Scientist: How can a small helical binder grip a strand surface where charged arginines lie among tyrosines and leucine? That is the problem at this site on the type IV secretion protein Rhs from a Planctomycetaceae bacterium.

The target sequence is: MKHLMTTVSLLVVWGMQSTALAADPSALVRRTASGSRSASVNYYDRTGKRLGSSRTIGNRTTYYDRSGRVSGVRRGNQRRTTFVDRNGRILERSRTSGNRTLYYDRTGRSTGYSRVQAKRTTFYDRSGRRVGSSRTSGGRTTFYDRSGKITVRSDRHK

The starting 84-residue minibinder is: MKLSEDQLDAIIRALMSMSDKFAEKVQKLMESGDPKKIAAAKKNYDFYRKLIEAFIDLDIEAIEALLAKRLKKSFKELYGDDDD

Predicted starting complex, target first:
């Protein structure tokens, strides 16, 4: 019993870590914290097609898909956040110290790292390879893939 | 001791590369089912993970403690624990 439970837990933990979160544009979007305690944001792909939205109240940001259904929630403070999907399952936690943030999956394994420098954030995967960046100006954030091509644009509502 | 922001970033990224190598080693070893080798690989993963966290926090005492523990173990392996 004890060895079986330990073996099963170990297999589940490592087997469920296969998602390439850092390469997914939606993963980079949900890692971007609003500096405002109240904000509404729309997201668009590189062609201008609306992908969804988010709303921040205090330390909670709710994400909505194109249909307006909740796709996930990020909650926490400036130092620690947790992102849960529409089913309440934890997809990612983060831990911020100064201008650096570590990201972890449900099992505590590192999924990535980011560093803020002025208005730019650079995102790295779990092996330290750069996978994208973002830049924020005037309530607008543009997300870029590794090649520097735009993947998502966001605009904050008035 | 003063590290530039770019030097600190380079150190963190190098440690993440090592951490990921051991995470991959754990995953591969789980196919073979050797629990002793899995535990050893996970121990190395945990060392690099803790070191990454200490560097991000600029926790010099934690960095020194982790390195000292690793060095002490390496010294024992190097200088003759053949009688183990």
């Amino acid at each position: 019993m004890k060895h079986l439970m330990t073996t099963v837990s170990l297999l589940v933990v490592w087997g469920m870590q296969s998602t390439a979160l850092a390469a997914d544009p939606s993963a980079l979007v949900r890692r971007t914290a609003s500096g405002s305690r109240s904000a509404s944001v729309n997201y668009y792909d590189r062609t201008g097609k609306r992908l969804g939205s988010s709303r921040t109240i205090g330390n909670r940001t709710t994400y909505y898909d194109r249909s307006g259904r909740v796709s996930g929630v990020r909650r926490g403070n400036q130092r620690r956040t947790t992102f849960v999907d529409r089913n309440g399952r934890i997809l990612e936690r983060s831990r911020t110290s100064g201008n650096r943030t570590l990201y972890y999956d449900r099992t505590g394994r590192s999924t990535g790292y980011s560093r803020v420098q002025a208005k730019r954030t650079t995102f790295y995967d779990r092996s330290g390879r750069r996978v994208g960046s973002s830049r924020t100006s005037g309530g607008r954030t543009t997300f870029y893939d590794r090649s520097g091509k735009i993947t998502v644009r966001s605009d904050r509502h008035k | 001791m003063k590290l530039s922001e770019d030097q600190l970033d380079a150190i963190i990224r190098a440690l993440m590369s090592m951490s990921d190598k051991f995470a991959e080693k754990v995953q591969k070893l789980m196919e073979s089912g050797d629990p002793k080798k899995i535990a050893a690989a996970k121990k190395n993963y945990d060392f690099y993970r803790k070191l990454i966290e200490a560097f991000i926090d600029l926790d010099i005492e934690a960095i020194e403690a982790l390195l000292a523990k690793r060095l002490k173990k390496s010294f024992k392996e190097l200088y003759g624990d053949d009688d183990d």

Colleague: Such a surface offers both charge pairing and nonpolar packing. Every structure and effect we discuss is computed, not measured.

Scientist: In the binder's second helix, Y45 rests against target R109 and hydrogen-bonds to the target S110 backbone. What does Y45F do?

Colleague: It is predicted to impair binding. Phenylalanine still meets R109 but lacks the hydroxyl for that bond, which may explain the loss. Binder S17 also loses its backbone bond to target S127.

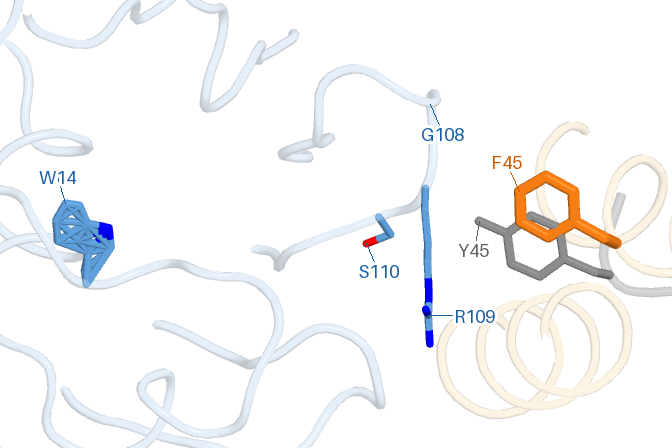
Y45F near target R109 and S110, with the old side chain gray, the new one orange and target residues blue. Here and below, any dashes link polar atoms that lie close in one sampled model; the text goes by what most predictions agree on, which may be fewer bonds.

Scientist: In the first helix, binder L8 leans on target R100, and S17 makes that backbone bond. What about L8F with S17P?

Colleague: A large predicted loss, with no reliable bound arrangement. Proline could disrupt the helix, or phenylalanine could crowd R100; the pair doesn't separate them.

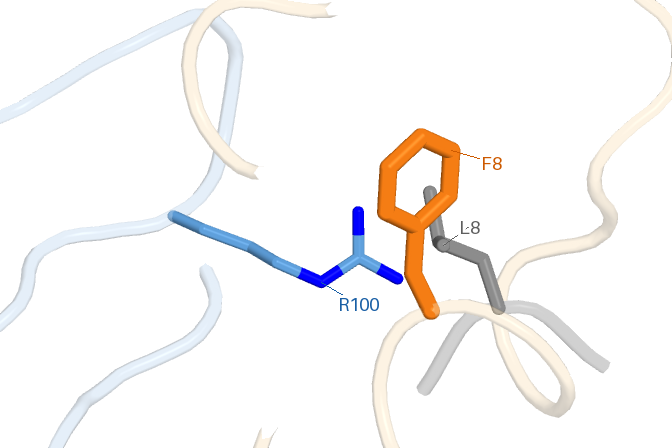
L8F beside target R100.

Scientist: And L8H alone, at that R100 contact?

Colleague: Predicted binding is reduced. Histidine keeps the contact and adds a hydrogen bond, but a polar ring may suit the arginine's hydrocarbon stem less well than leucine.

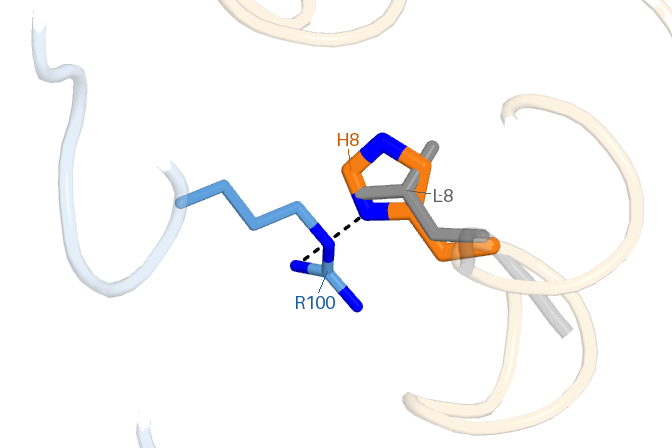
L8H beside target R100, with the old binder laid onto the new pose.

Scientist: Binder D9 hydrogen-bonds to target Y113 and lies against R115, while binder M30 touches target L11. How do D9L and M30Q fare together?

Colleague: They are predicted to impair binding severely, leaving no convincing complex. Removing an acid beside an arginine is a plausible cause, though M30Q may contribute.

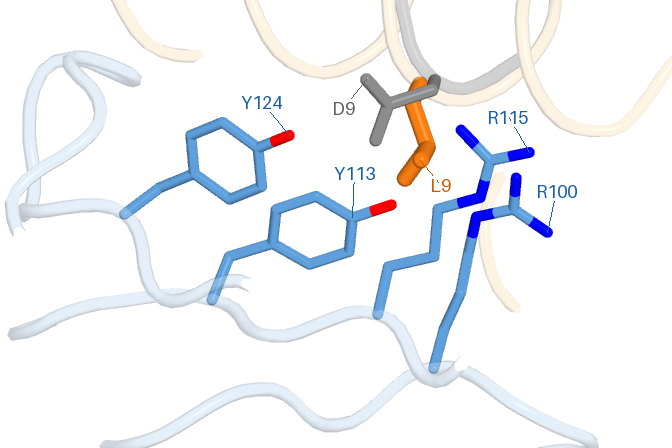
D9L near target Y113 and R115, with the variant laid onto the earlier design's pose.

Scientist: Binder S19, in the first helix, has no consistent partner. What happens with S19R?

Colleague: A predicted gain, making this candidate the best design so far. Arginine hydrogen-bonds to target S110 and the R126 backbone. Its reach probably outweighs two lost hydrogen bonds, from binder Y45 to target S110 and binder E53 to target Y104.

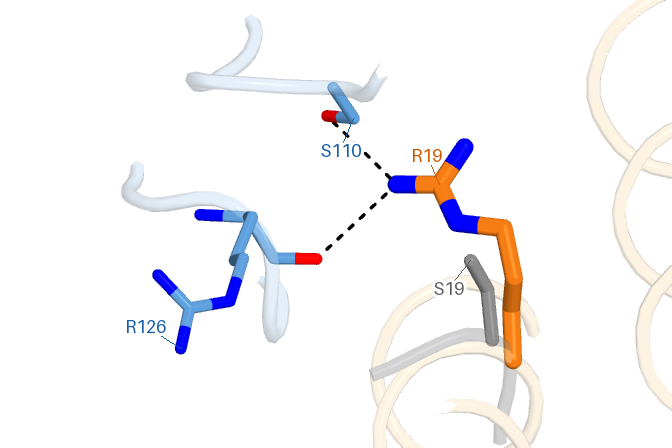
S19R with target S110 and R126.

Scientist: With R19 carried forward, what does L8I do where leucine meets target R100?

Colleague: Predicted binding is essentially unchanged, so leucine stays. Isoleucine seems to supply similar nonpolar packing, although binder D9 loses a hydrogen bond to target Y124.

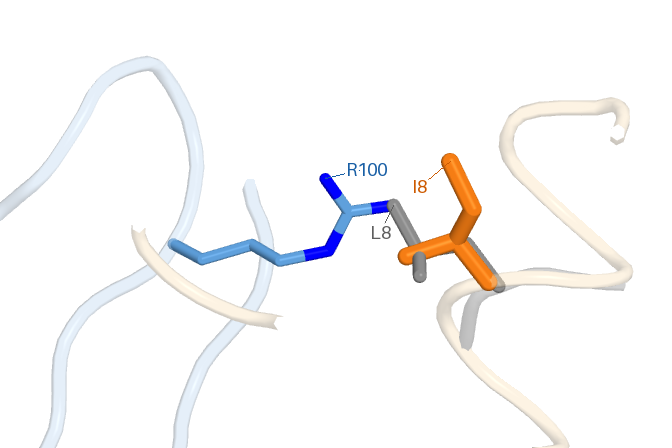
L8I against target R100.

Scientist: In the best design so far, D9 hydrogen-bonds to target Y113 and Y124 and forms a salt bridge with R115. What about D9Y?

Colleague: Predicted binding is sharply reduced, and no dependable pose emerges. Tyrosine is bulkier and uncharged, so it presumably cannot replace the carboxylate among those partners.

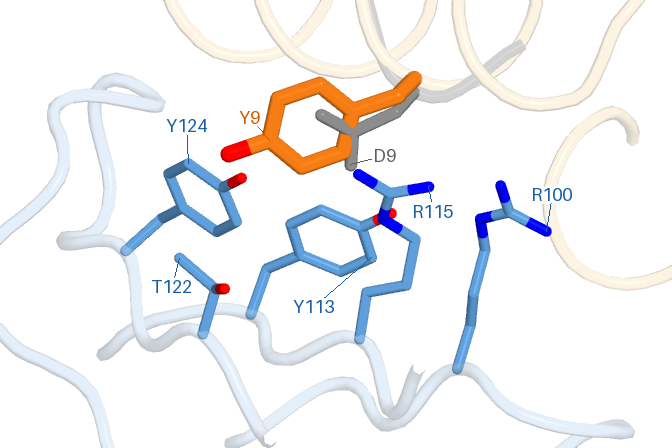
D9Y near target Y113, R115 and Y124, with the variant laid onto the earlier design's pose.

Scientist: Binder L58 sits in a loop without a lasting target contact. And L58K?

Colleague: That mutation is predicted to improve binding and is kept. Yet lysine lies near the like charge of target R100, and binder D57 loses a hydrogen bond to target S97. The contacts don't explain the gain.

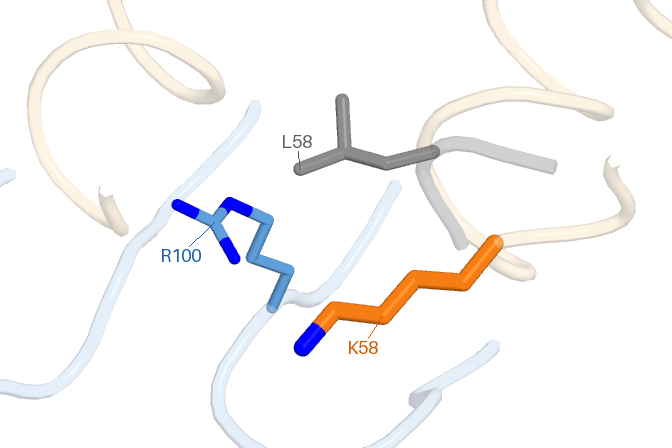
L58K near target R100.

Scientist: Binder E31, in the first helix, also lacks a regular partner. What does E31H do?

Colleague: Predicted binding holds level, so E31 remains. Histidine finds no stable contact either.

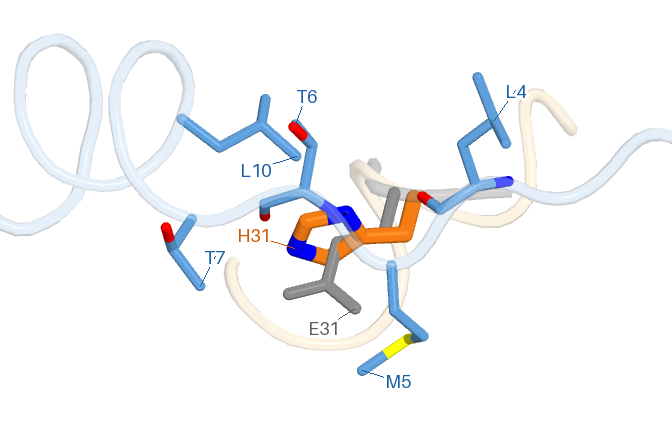
E31H with target L4, M5, T6, T7 and L10.

Scientist: What about D9A, replacing the aspartate that bonds to target Y113 and touches R115?

Colleague: A large predicted loss, without a credible docked structure. Since small alanine fares as poorly as tyrosine, crowding alone is an unlikely explanation. The missing carboxylate fits all three replacements.

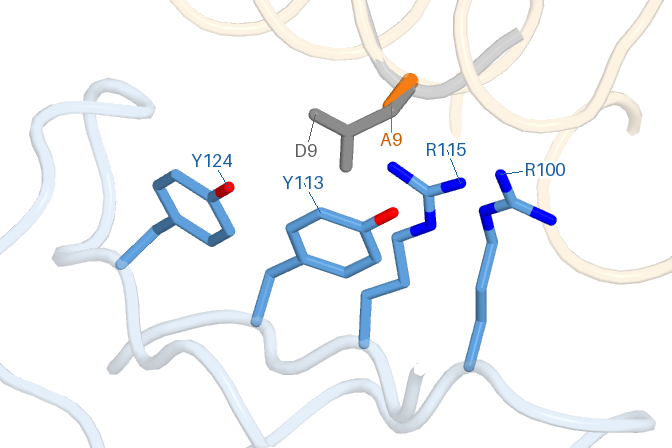
D9A near target Y113 and R115, with the variant laid onto the earlier design's pose.

Scientist: Binder Q27 has no settled contact. Binder I56, in the second helix, touches target R100, L102 and Y113, and its backbone bonds to S97. How does Q27D with I56V fare?

Colleague: Predicted binding is improved, and both join the best design so far. D27 forms a salt bridge with target R109, while V56 retains only L102. Binder I12 now reaches target R100 and E53 regains target Y104, though R19 loses its bond to target R126 and M30 its contact with target L10. The new charge pair or the repacking could be responsible; neither mutation appears alone.

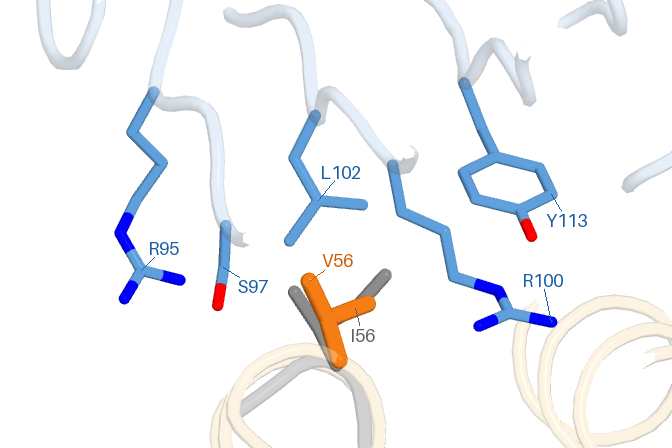
I56V among target S97, R100, L102 and Y113.

Scientist: L8 still lies against target R100. Does L8I behave differently in this background?

Colleague: Again there is no appreciable predicted change, and leucine stays. Isoleucine holds the same contact, suggesting either aliphatic shape fits.

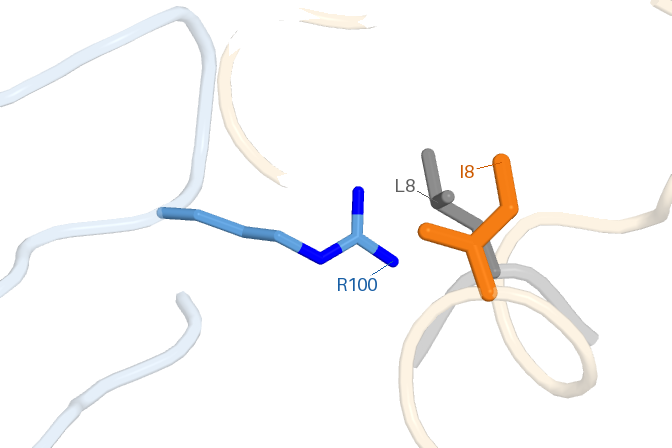
L8I next to target R100.

Scientist: Binder L15, in the first helix, makes no persistent target contact. What about L15A?

Colleague: Predicted binding is about the same, so it isn't adopted. Alanine has no partner either. Elsewhere, binder D9, R19 and D20 gain hydrogen bonds while packing on target W14 disappears, possibly an even trade.

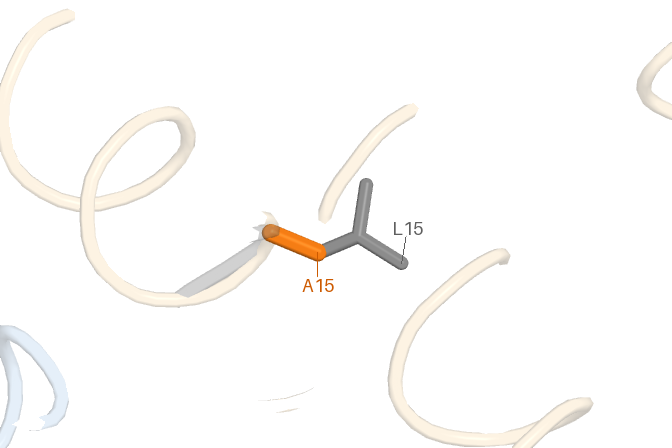
L15A, with no target residue close enough to be drawn.

Scientist: Binder E5 holds target R100 by a salt bridge and a backbone hydrogen bond, and binder E24 only grazes target R109. What of E5D with E24D?

Colleague: The pair is neutral in the predictions and isn't retained. D5 keeps both links and adds target N99 and R115, while D24 pairs with target R126. The W14 contacts vanish. Preserving both charges may be what keeps the result level.

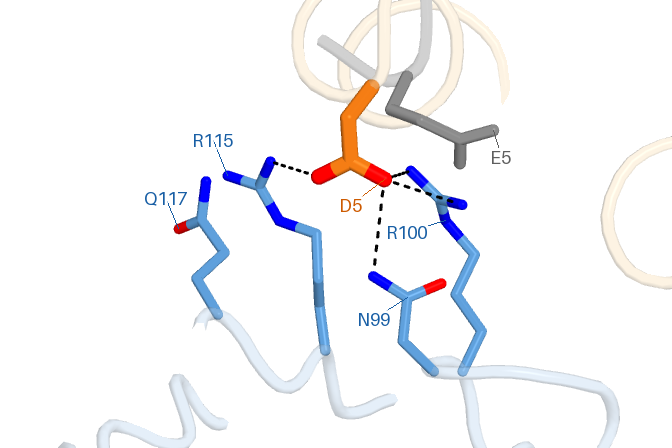
E5D with target N99, R100 and R115.

Scientist: And E5M with K42S, changing that R100 partner and a second-helix lysine that rests on target W14?

Colleague: Predicted binding falls steeply, with no trustworthy placement of the binder. Methionine cannot form the salt bridge, a likely cost, but K42S could share the blame.

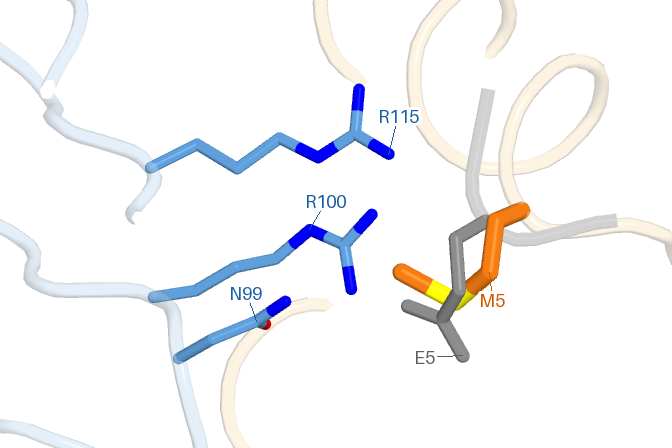
E5M near target R100, with the variant laid onto the earlier design's pose.

Scientist: Binder D20 forms a salt bridge with target R126 and touches S127. What does D20E do?

Colleague: Predicted binding hardly moves, so aspartate stays. Glutamate still touches both, but its salt bridge is to target R109. One arginine apparently substitutes for another as nearby contacts shuffle.

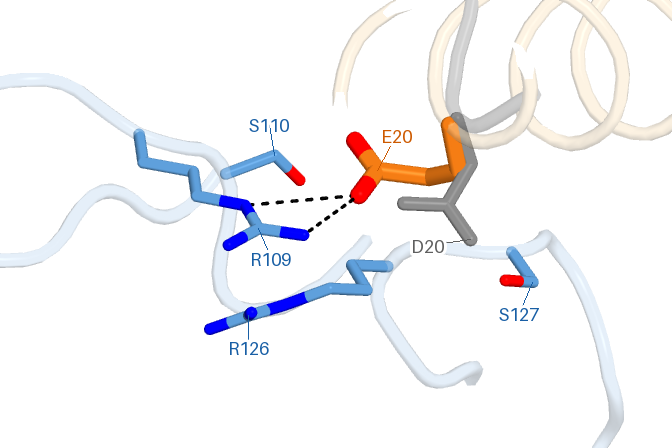
D20E with target R109, R126 and S127, the old binder laid onto the new pose.

Scientist: Binder D57, ending the second helix, pairs with target R95. What about D57H?

Colleague: A predicted loss. Histidine settles against target S97, and the salt bridge goes, probably the main cost. The contacts with target W14 also disappear.

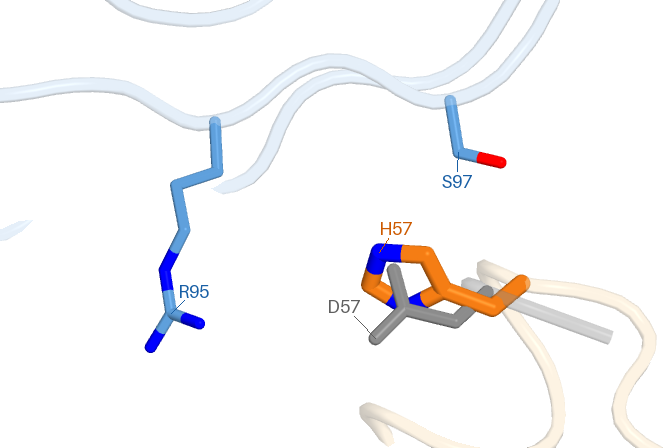
D57H near target R95 and S97.

Scientist: Which design comes out best overall?

Colleague: The one carrying S19R, Q27D, I56V and L58K, with a confidently modelled interface and a large predicted gain over the start.

Its sequence is: MKLSEDQLDAIIRALMSMRDKFAEKVDKLMESGDPKKIAAAKKNYDFYRKLIEAFVDKDIEAIEALLAKRLKKSFKELYGDDDD

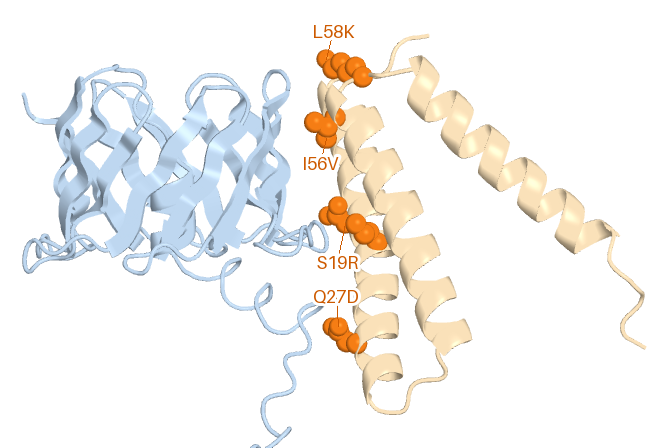
The final complex, with the target pale blue, the binder pale orange and side chains that differ from the start as orange spheres.

Scientist: So what does this target want from a binder?

Colleague: The predictions favor acids facing its arginines. The clearest case is binder D9, beside target Y113 and R115, followed by D57 opposite target R95. Either acid seems to serve at binder positions 5 and 20, and D27 pairs with target R109, though its separate contribution is unknown.

They also favor leucine or isoleucine at binder position 8, tyrosine over phenylalanine at 45, arginine at 19 reaching target S110, and, for unclear reasons, lysine at 58. Binder I12, R13 and M16 cover target Y113, and I52 and V56 cover target L102, though only position 56 among these is varied. Binder positions 15 and 31 look tolerant.

The predictions argue against removing the acids at 9 and 57 or placing histidine at 8. Proline at 17 and methionine at 5 are suspect, on evidence from paired mutations only.